# Mutations in a minibinder against peptidyl-prolyl cis-trans isomerase

The target is a peptidyl-prolyl cis-trans isomerase.

Target sequence: MRNLALIPAFLMLSTGAAVAQGANPQVEDTDGPNMVIEVADAEGTSKGTIVLDLREDLAPNHVARLAELTESGAYDGVVFHRVIDGFMAQTGDVEHGRQDGDTAMAGMGGSDLPDLEAEFSDASFDRGTVGMARAMDPNSANSQFFIDLAPAQFLDGEYTVVGQLIEGWEVLDSIKKGDAATNGAVTDPDIMQTVTIATGDEESATPEAETDPDADEG

Starting binder sequence: MSLEELVRRLERVADEDEEARAILEEYRRLSERMSEEELYRSPGFGDPYVQFVLREAEEALRR

Here is the predicted structure of the unmutated complex.
Amino acid sequence: MRNLALIPAFLMLSTGAAVAQGANPQVEDTDGPNMVIEVADAEGTSKGTIVLDLREDLAPNHVARLAELTESGAYDGVVFHRVIDGFMAQTGDVEHGRQDGDTAMAGMGGSDLPDLEAEFSDASFDRGTVGMARAMDPNSANSQFFIDLAPAQFLDGEYTVVGQLIEGWEVLDSIKKGDAATNGAVTDPDIMQTVTIATGDEESATPEAETDPDADEG
Amino acid sequence: MSLEELVRRLERVADEDEEARAILEEYRRLSERMSEEELYRSPGFGDPYVQFVLREAEEALRR
């Protein structure tokens, strides 16, 4: 009989500080849109926020797909259905990965939008790299994506790179791992509780222009 | 890689790796009911975890 006391051990693992420091790639936020993910456990308790810089320069059609599904709310409540320690956390099955539905087939679905043609680039899969999942057909990506927990260069040139994690390394490492016996499938998985798009236009505005009526106020 | 190459790689490691064996057994089971085209479009065998399993098993065999 498995002991549920392992849940408190998760809280003790929240201090995985060594990985949060010198192991994390130094990545600049590009001008493209950012995908902001509030991660929560299966009970809805927040674990924190991940921010992904989306690389329109590498994968414009994939980034547009991610933004479209984010803005429609399709990613809200979608589980991290496969998480493999030392490799990656996978999510984004908007069809079978919805927490409020039946997740037995999570990983097998996608959106109603057409599959995407591959957008392979020279970018390499490193810790924090965001890649697009697909079937054996390289032109079959749809809505699922993964975030590398560790370098995965064996994926280079085989999957489309869509972005890079720029904030939330501790949150990434906290995502509930799957059992080895089930190929990383996760029991009571963590979820993307809310997902939003942030554009560089908002971050480039030094003042909120509304608060700078100081020039008008004198 | 092709499905044929995937199967050959799994076969080389299946005696030594349980996860690779499980993937190979699933492929054989599905291929009795699904065409090669249907398998090619199935998310299961193109999933990045399959690439991870192969890499780990092949690396272990080289040791």

All structures here are computed, and every effect on binding is a prediction drawn from them, not a measurement.

1. With the starting binder as the baseline, the first variant puts lysine in place of loop residue Asp47 and phenylalanine in place of Tyr49 in helix 4. Asp47 forms a salt bridge with target Arg82 and a hydrogen bond with Gln90; Tyr49 rests against target Arg82, Ile84 and Asn183. Predicted affinity is far lower, and no reliable binding arrangement emerges. Repulsion between the lysine and Arg82 is a plausible cause.

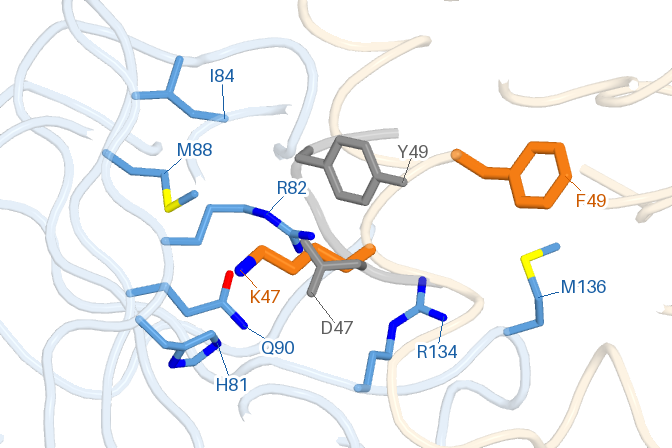
Lys47 and Phe49 overlaid on the baseline pose near target Arg82, Ile84 and Gln90, with old side chains gray, new ones orange and target residues blue. Throughout, dashed lines are the polar contacts of just the one model drawn; the text goes by what most predictions agree on, which may be fewer bonds.

2. Glutamate goes in place of Leu6 in helix 1, and arginine in place of loop residue Phe45. Leu6 only grazes target Met136, whereas Phe45 packs against it. The variant is predicted to bind far worse and cannot be placed reliably. Charged groups probably suit the nonpolar methionine poorly.

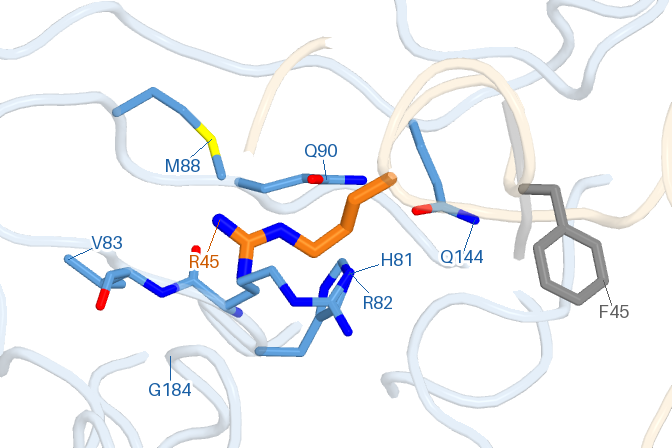
Arg45 overlaid on the baseline pose, with target Arg82, Met88 and Gln90.

3. This variant has lysine in place of Pro43, a loop residue lying against target Met108, and asparagine in place of Tyr49, which contacts target Arg82, Ile84 and Asn183. The modelled interface deteriorates. Lys43 leaves Met108 for a salt bridge with target Asp115 and a hydrogen bond to the Ser140 backbone, while Asn49 loses Asn183. The polar gains apparently fail to repay the lost packing.

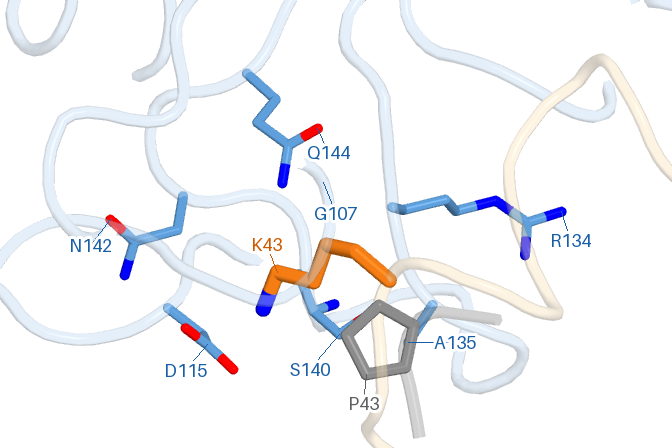
Lysine in place of Pro43, with target Asp115, Ser140 and Gln144.

4. Helix 4 receives histidine in place of Tyr49, beside target Arg82, and arginine in place of Gln51, which touches target Phe154, Leu155 and Tyr159. Predicted affinity is higher, and this variant becomes the baseline. His49 hydrogen-bonds to Arg82, and Arg51 forms a salt bridge with target Glu158. Either interaction may help, despite the like charge of target Arg134 near Arg51.

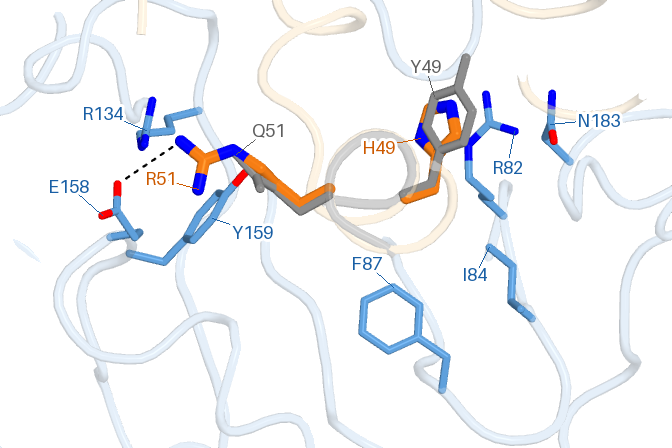
His49 and Arg51 among target Arg82, Arg134, Glu158 and Tyr159.

5. The mutations are aspartate in place of Glu18, a helix 2 residue without lasting target contact, and histidine in place of Ser42, a loop residue brushing target Met108 and Ala135. The modelled interface improves, and both are retained. His42 packs against Met108, while Asp18 has no steady partner. Elsewhere, binder Leu3, Glu19 and Pro48 gain contacts with target Met136, Asn183 and Ala133, respectively, suggesting a closer overall fit.

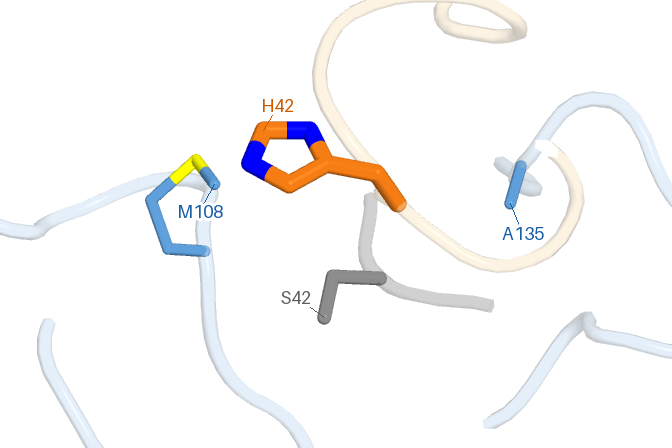
Histidine in place of Ser42, with target Met108 and Ala135.

6. Helix 4 takes isoleucine in place of Phe52 and leucine in place of Arg55. Both original residues contact target Phe154, and Phe52 also meets target Ile84 and Phe87. The pair is predicted to diminish binding sharply, leaving no dependable pose. The smaller isoleucine may cover this hydrophobic patch less well than a ring.

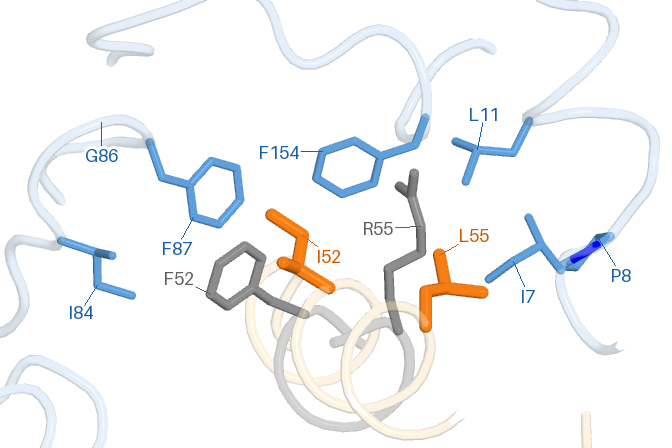
Ile52 and Leu55 with target Ile84, Phe87 and Phe154.

7. Proline is introduced in place of Arg41, which skims target Ala135 and Asp137 from helix 3, with methionine in place of Phe52 on the hydrophobic patch. Predicted affinity is much lower, and the binder's placement is uncertain. Proline could distort the helix, and flexible methionine may replace the ring poorly.

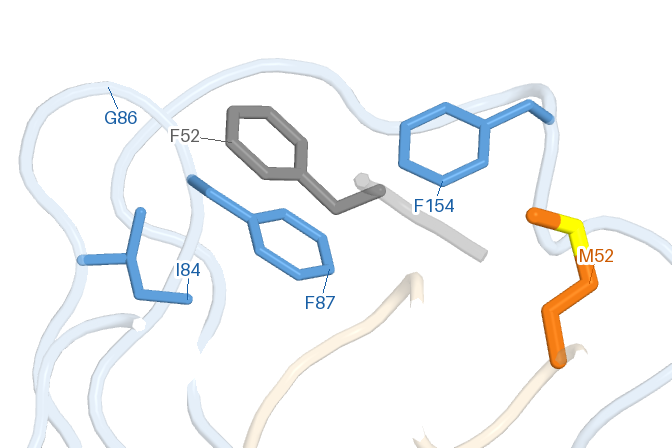
Met52 overlaid on the baseline pose beside target Ile84, Phe87 and Phe154.

8. The variant carries arginine in place of Glu19, which touches target Asn183 from helix 2, and lysine in place of Phe52, against target Ile84, Phe87 and Phe154. It is predicted to bind worse. Arg19 keeps its contact, but Lys52 loses Ile84, and binder Pro48 loses target Ala133. A charge on the hydrophobic patch is the likelier liability.

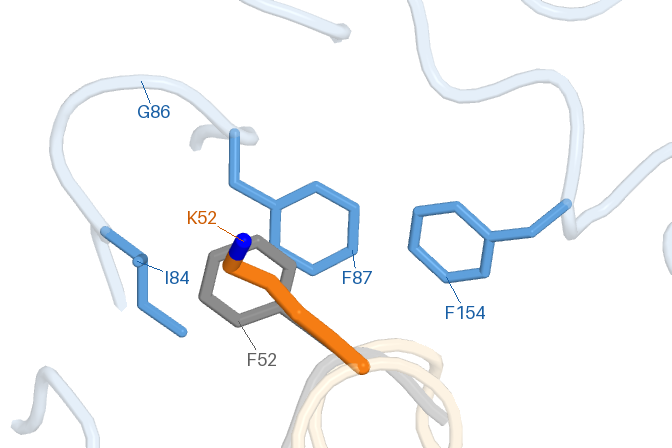
Lysine in place of Phe52, with target Ile84, Phe87 and Phe154.

9. Methionine in place of Glu19, next to target Asn183, accompanies leucine in place of Phe45, next to target Met136. Predicted affinity is essentially unchanged, so the baseline stays. Both contacts persist, suggesting that a nonaromatic hydrophobic residue can serve at position 45.

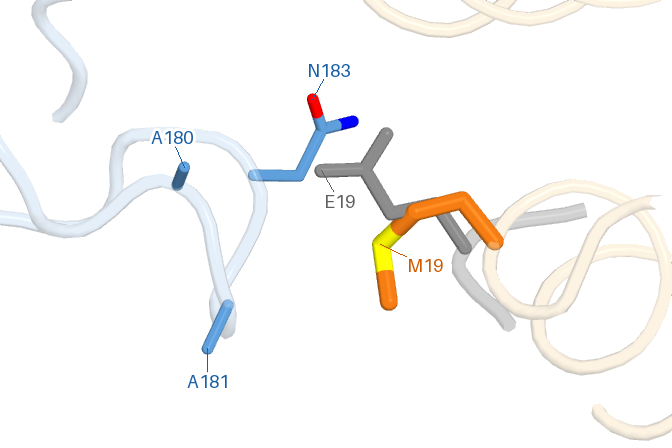
Methionine in place of Glu19, with target Ala180, Ala181 and Asn183.

10. The loop receives isoleucine in place of Gly46, whose backbone hydrogen-bonds to target Tyr159, and glutamate in place of Asp47, which engages target Arg82, Gln90 and the Arg134 backbone. The modelled interface deteriorates severely. Ile46 contacts target Ala135 and Met136 but loses the Tyr159 bond, and Glu47 keeps only Gln90. Binder Phe45 also loses Met136, and His49 its hydrogen bond. The added bulk probably displaces a closely fitted loop.

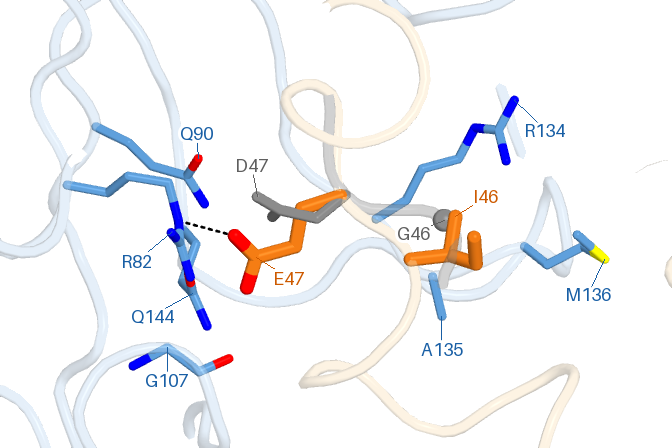
Ile46 and Glu47 with target Arg82, Gln90, Ala135 and Met136.

11. In helix 4, methionine goes in place of Pro48, nestled among target Phe87, Ala133, Phe146, Leu155 and Tyr159, and tyrosine in place of Arg51, the partner of target Glu158. This variant is predicted to bind much worse. Met48 reaches target Met88 and Gln90, and Tyr51 exchanges the salt bridge for a hydrogen bond. Binder Gly46 and Asp47 lose their bonds to Tyr159 and Gln90, so the compact proline may help position the loop.

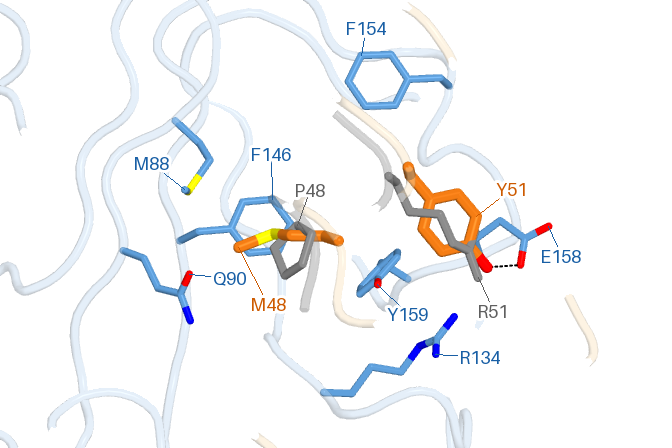
Met48 and Tyr51 with target Met88, Phe146, Glu158 and Tyr159.

12. Glutamine in place of Glu19, which contacts target Asn183, is combined with leucine in place of Gly44, a loop residue grazing target Met108. Together they are predicted to boost binding, and both join the baseline. Gln19 keeps Asn183 and adds a hydrogen bond to the backbone of target Ala180, while Leu44 remains marginal. The new bond is a plausible contributor, although neither mutation is tested alone.

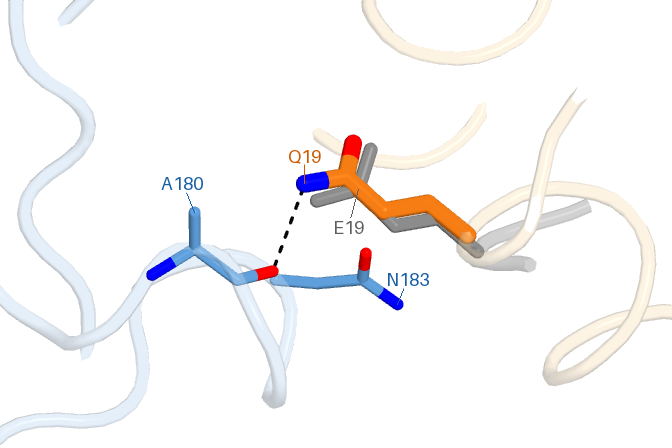
Glutamine in place of Glu19, with target Ala180 and Asn183.

13. This variant has leucine in place of Gly46 and tyrosine in place of His49, residues that hydrogen-bond to target Tyr159 and Arg82, respectively. Predicted affinity is far lower. Leu46 preserves its backbone bond and touches target Ala135 and Met136; Tyr49 packs against Arg82 without bonding to it. Loop crowding, the missing bond or both could be responsible.

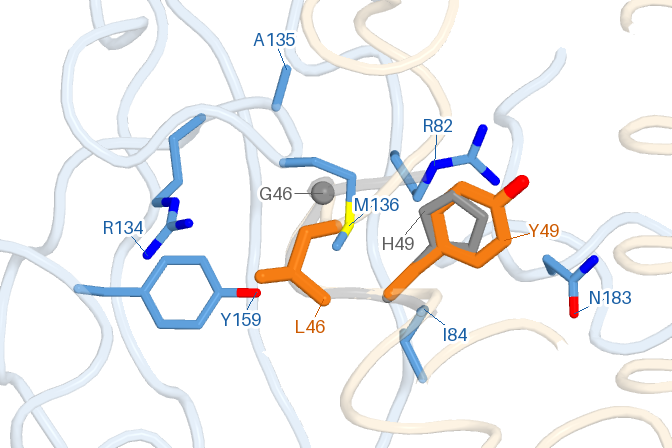
Leu46 and Tyr49 with target Arg82, Ala135, Met136 and Tyr159.

14. Arginine appears in place of Leu3, which leans on target Met136 from helix 1, and serine in place of Arg41, which brushes target Ala135. The binder is predicted to bind far worse. Both positions keep their neighbours, so the contacts do not explain the drop. A charge beside Met136 may be unfavourable.

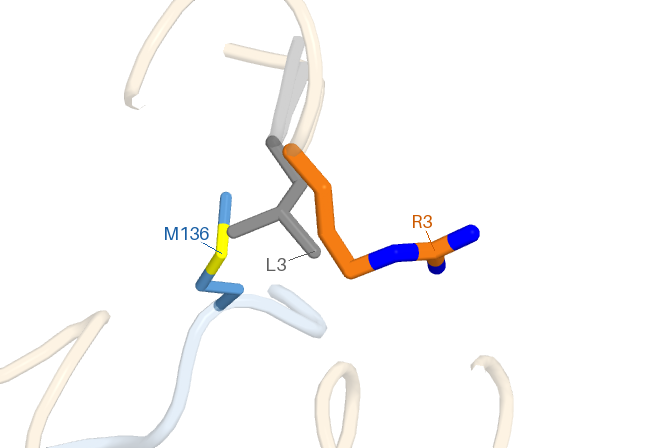
Arginine in place of Leu3, beside target Met136.

15. The mutations are phenylalanine in place of Asp47, now hydrogen-bonded to target Gln90 and the Arg134 backbone, and leucine in place of Arg55, against target Phe154. They are predicted to diminish binding greatly. Leu55 retains its contact. Phe47 keeps the backbone bond and packs against target Ala133, Arg134 and Gln144, but loses Gln90, while binder His49 loses its bond to target Arg82. A bulky ring seems ill suited to this polar site.

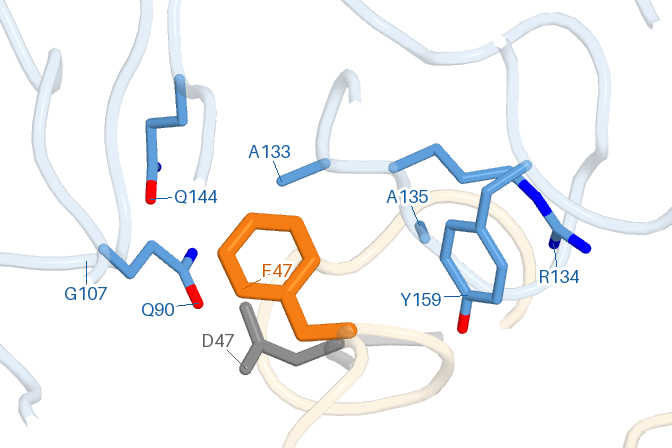
Phenylalanine in place of Asp47, with target Gln90, Ala133, Arg134 and Gln144.

16. Tyrosine in place of His49, the hydrogen-bond partner of target Arg82, is paired with valine in place of Phe52 on the hydrophobic patch. The modelled interface deteriorates markedly. Tyr49 gains target Ile84 but lacks the hydrogen bond, and Val52 no longer reaches Ile84. Binder Asp47 loses its bonds to target Gln90 and Arg134, suggesting that the disturbance spreads into the loop.

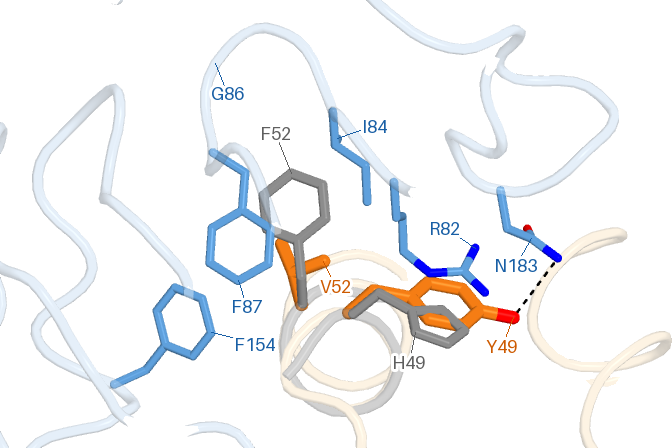
Tyr49 and Val52 with target Arg82, Ile84, Phe87 and Phe154.

17. The variant puts tryptophan in place of Leu44, at the edge of target Met108, and glutamate in place of His49, against target Arg82 and Asn183. Predicted affinity is lower. Trp44 finds no stable contact, and Glu49 forms a salt bridge with Arg82 but loses Asn183. The charge pair may not offset the lost packing and the cost of shedding water.

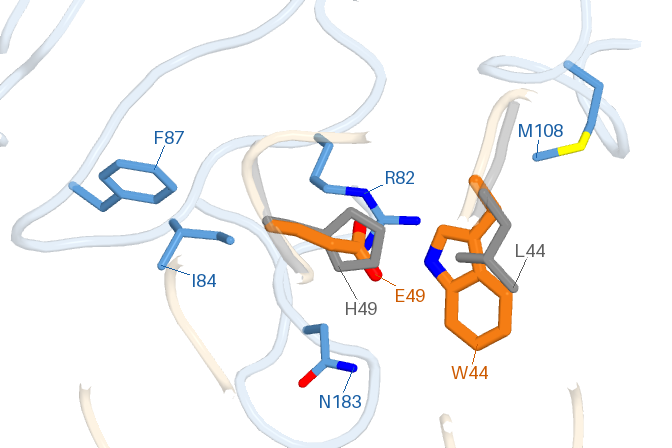
Trp44 and Glu49 with target Arg82, Met108 and Asn183.

18. Phenylalanine goes in place of His49, bonded to target Arg82, and alanine in place of Phe52, which covers target Ile84, Phe87 and Phe154. The variant is predicted to bind much worse. Phe49 touches Ile84 but cannot make the side-chain hydrogen bond, and Ala52 loses Ile84. Binder Asp47 also loses its backbone bond to target Arg134. A ring at 49 apparently cannot compensate for one removed at 52.

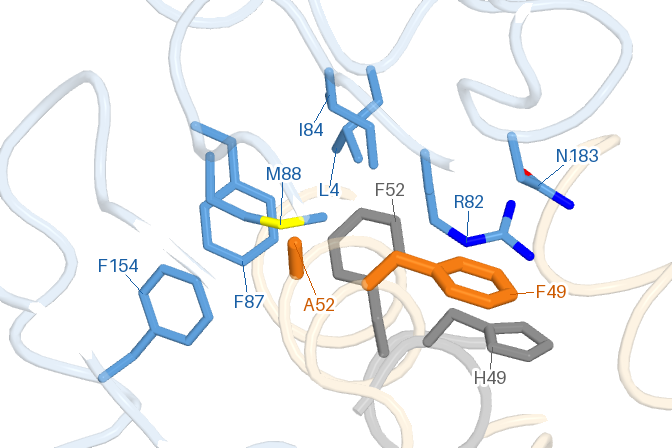
Phe49 and Ala52 with target Arg82, Ile84, Phe87 and Phe154.

The best design is variant 12, whose predicted affinity is far higher than that of the starting binder and whose interface is modelled with confidence. It carries Asp18, Gln19, His42, Leu44, His49 and Arg51.

Final binder sequence: MSLEELVRRLERVADEDDQARAILEEYRRLSERMSEEELYRHPLFGDPHVRFVLREAEEALRR

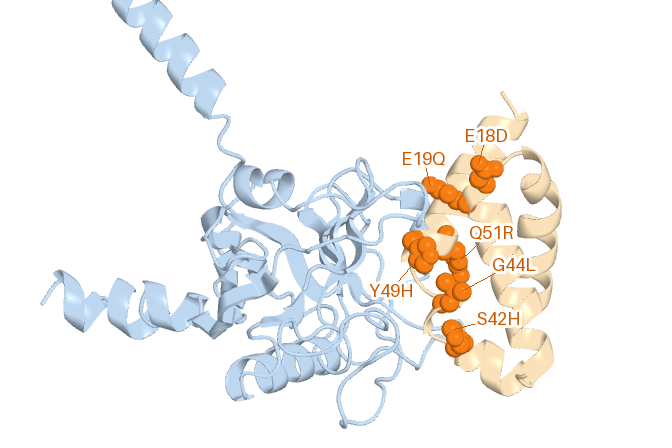
The final complex, with the target pale blue, the binder pale orange and side chains that differ from the start as orange spheres.

The predictions favor an interface centred on the binder's loop and helix 4, although paired mutations make each positional preference an inference. The core is glycine at 46, bonding through its backbone to target Tyr159; aspartate at 47, bonding to target Gln90 and the Arg134 backbone; and proline at 48, seated against target Phe87, Ala133 and Phe146. Along the helix, they favor histidine at 49 for hydrogen bonding to target Arg82, arginine at 51 for pairing with target Glu158, and phenylalanine at 52 over target Ile84, Phe87 and Phe154.

At the periphery, the models favor hydrophobic residues at binder positions 3, 6 and 45 around target Met136, whose backbone also bonds to that of binder Tyr40. Histidine at 42 and proline at 43 suit target Met108, and glutamine at 19 reaches the backbone of target Ala180. The predictions argue against larger residues at 46 to 48, losing the ring at 52, and placing charges on hydrophobic surfaces. Extra contacts, even salt bridges, tend not to raise predicted affinity when they displace the established ones.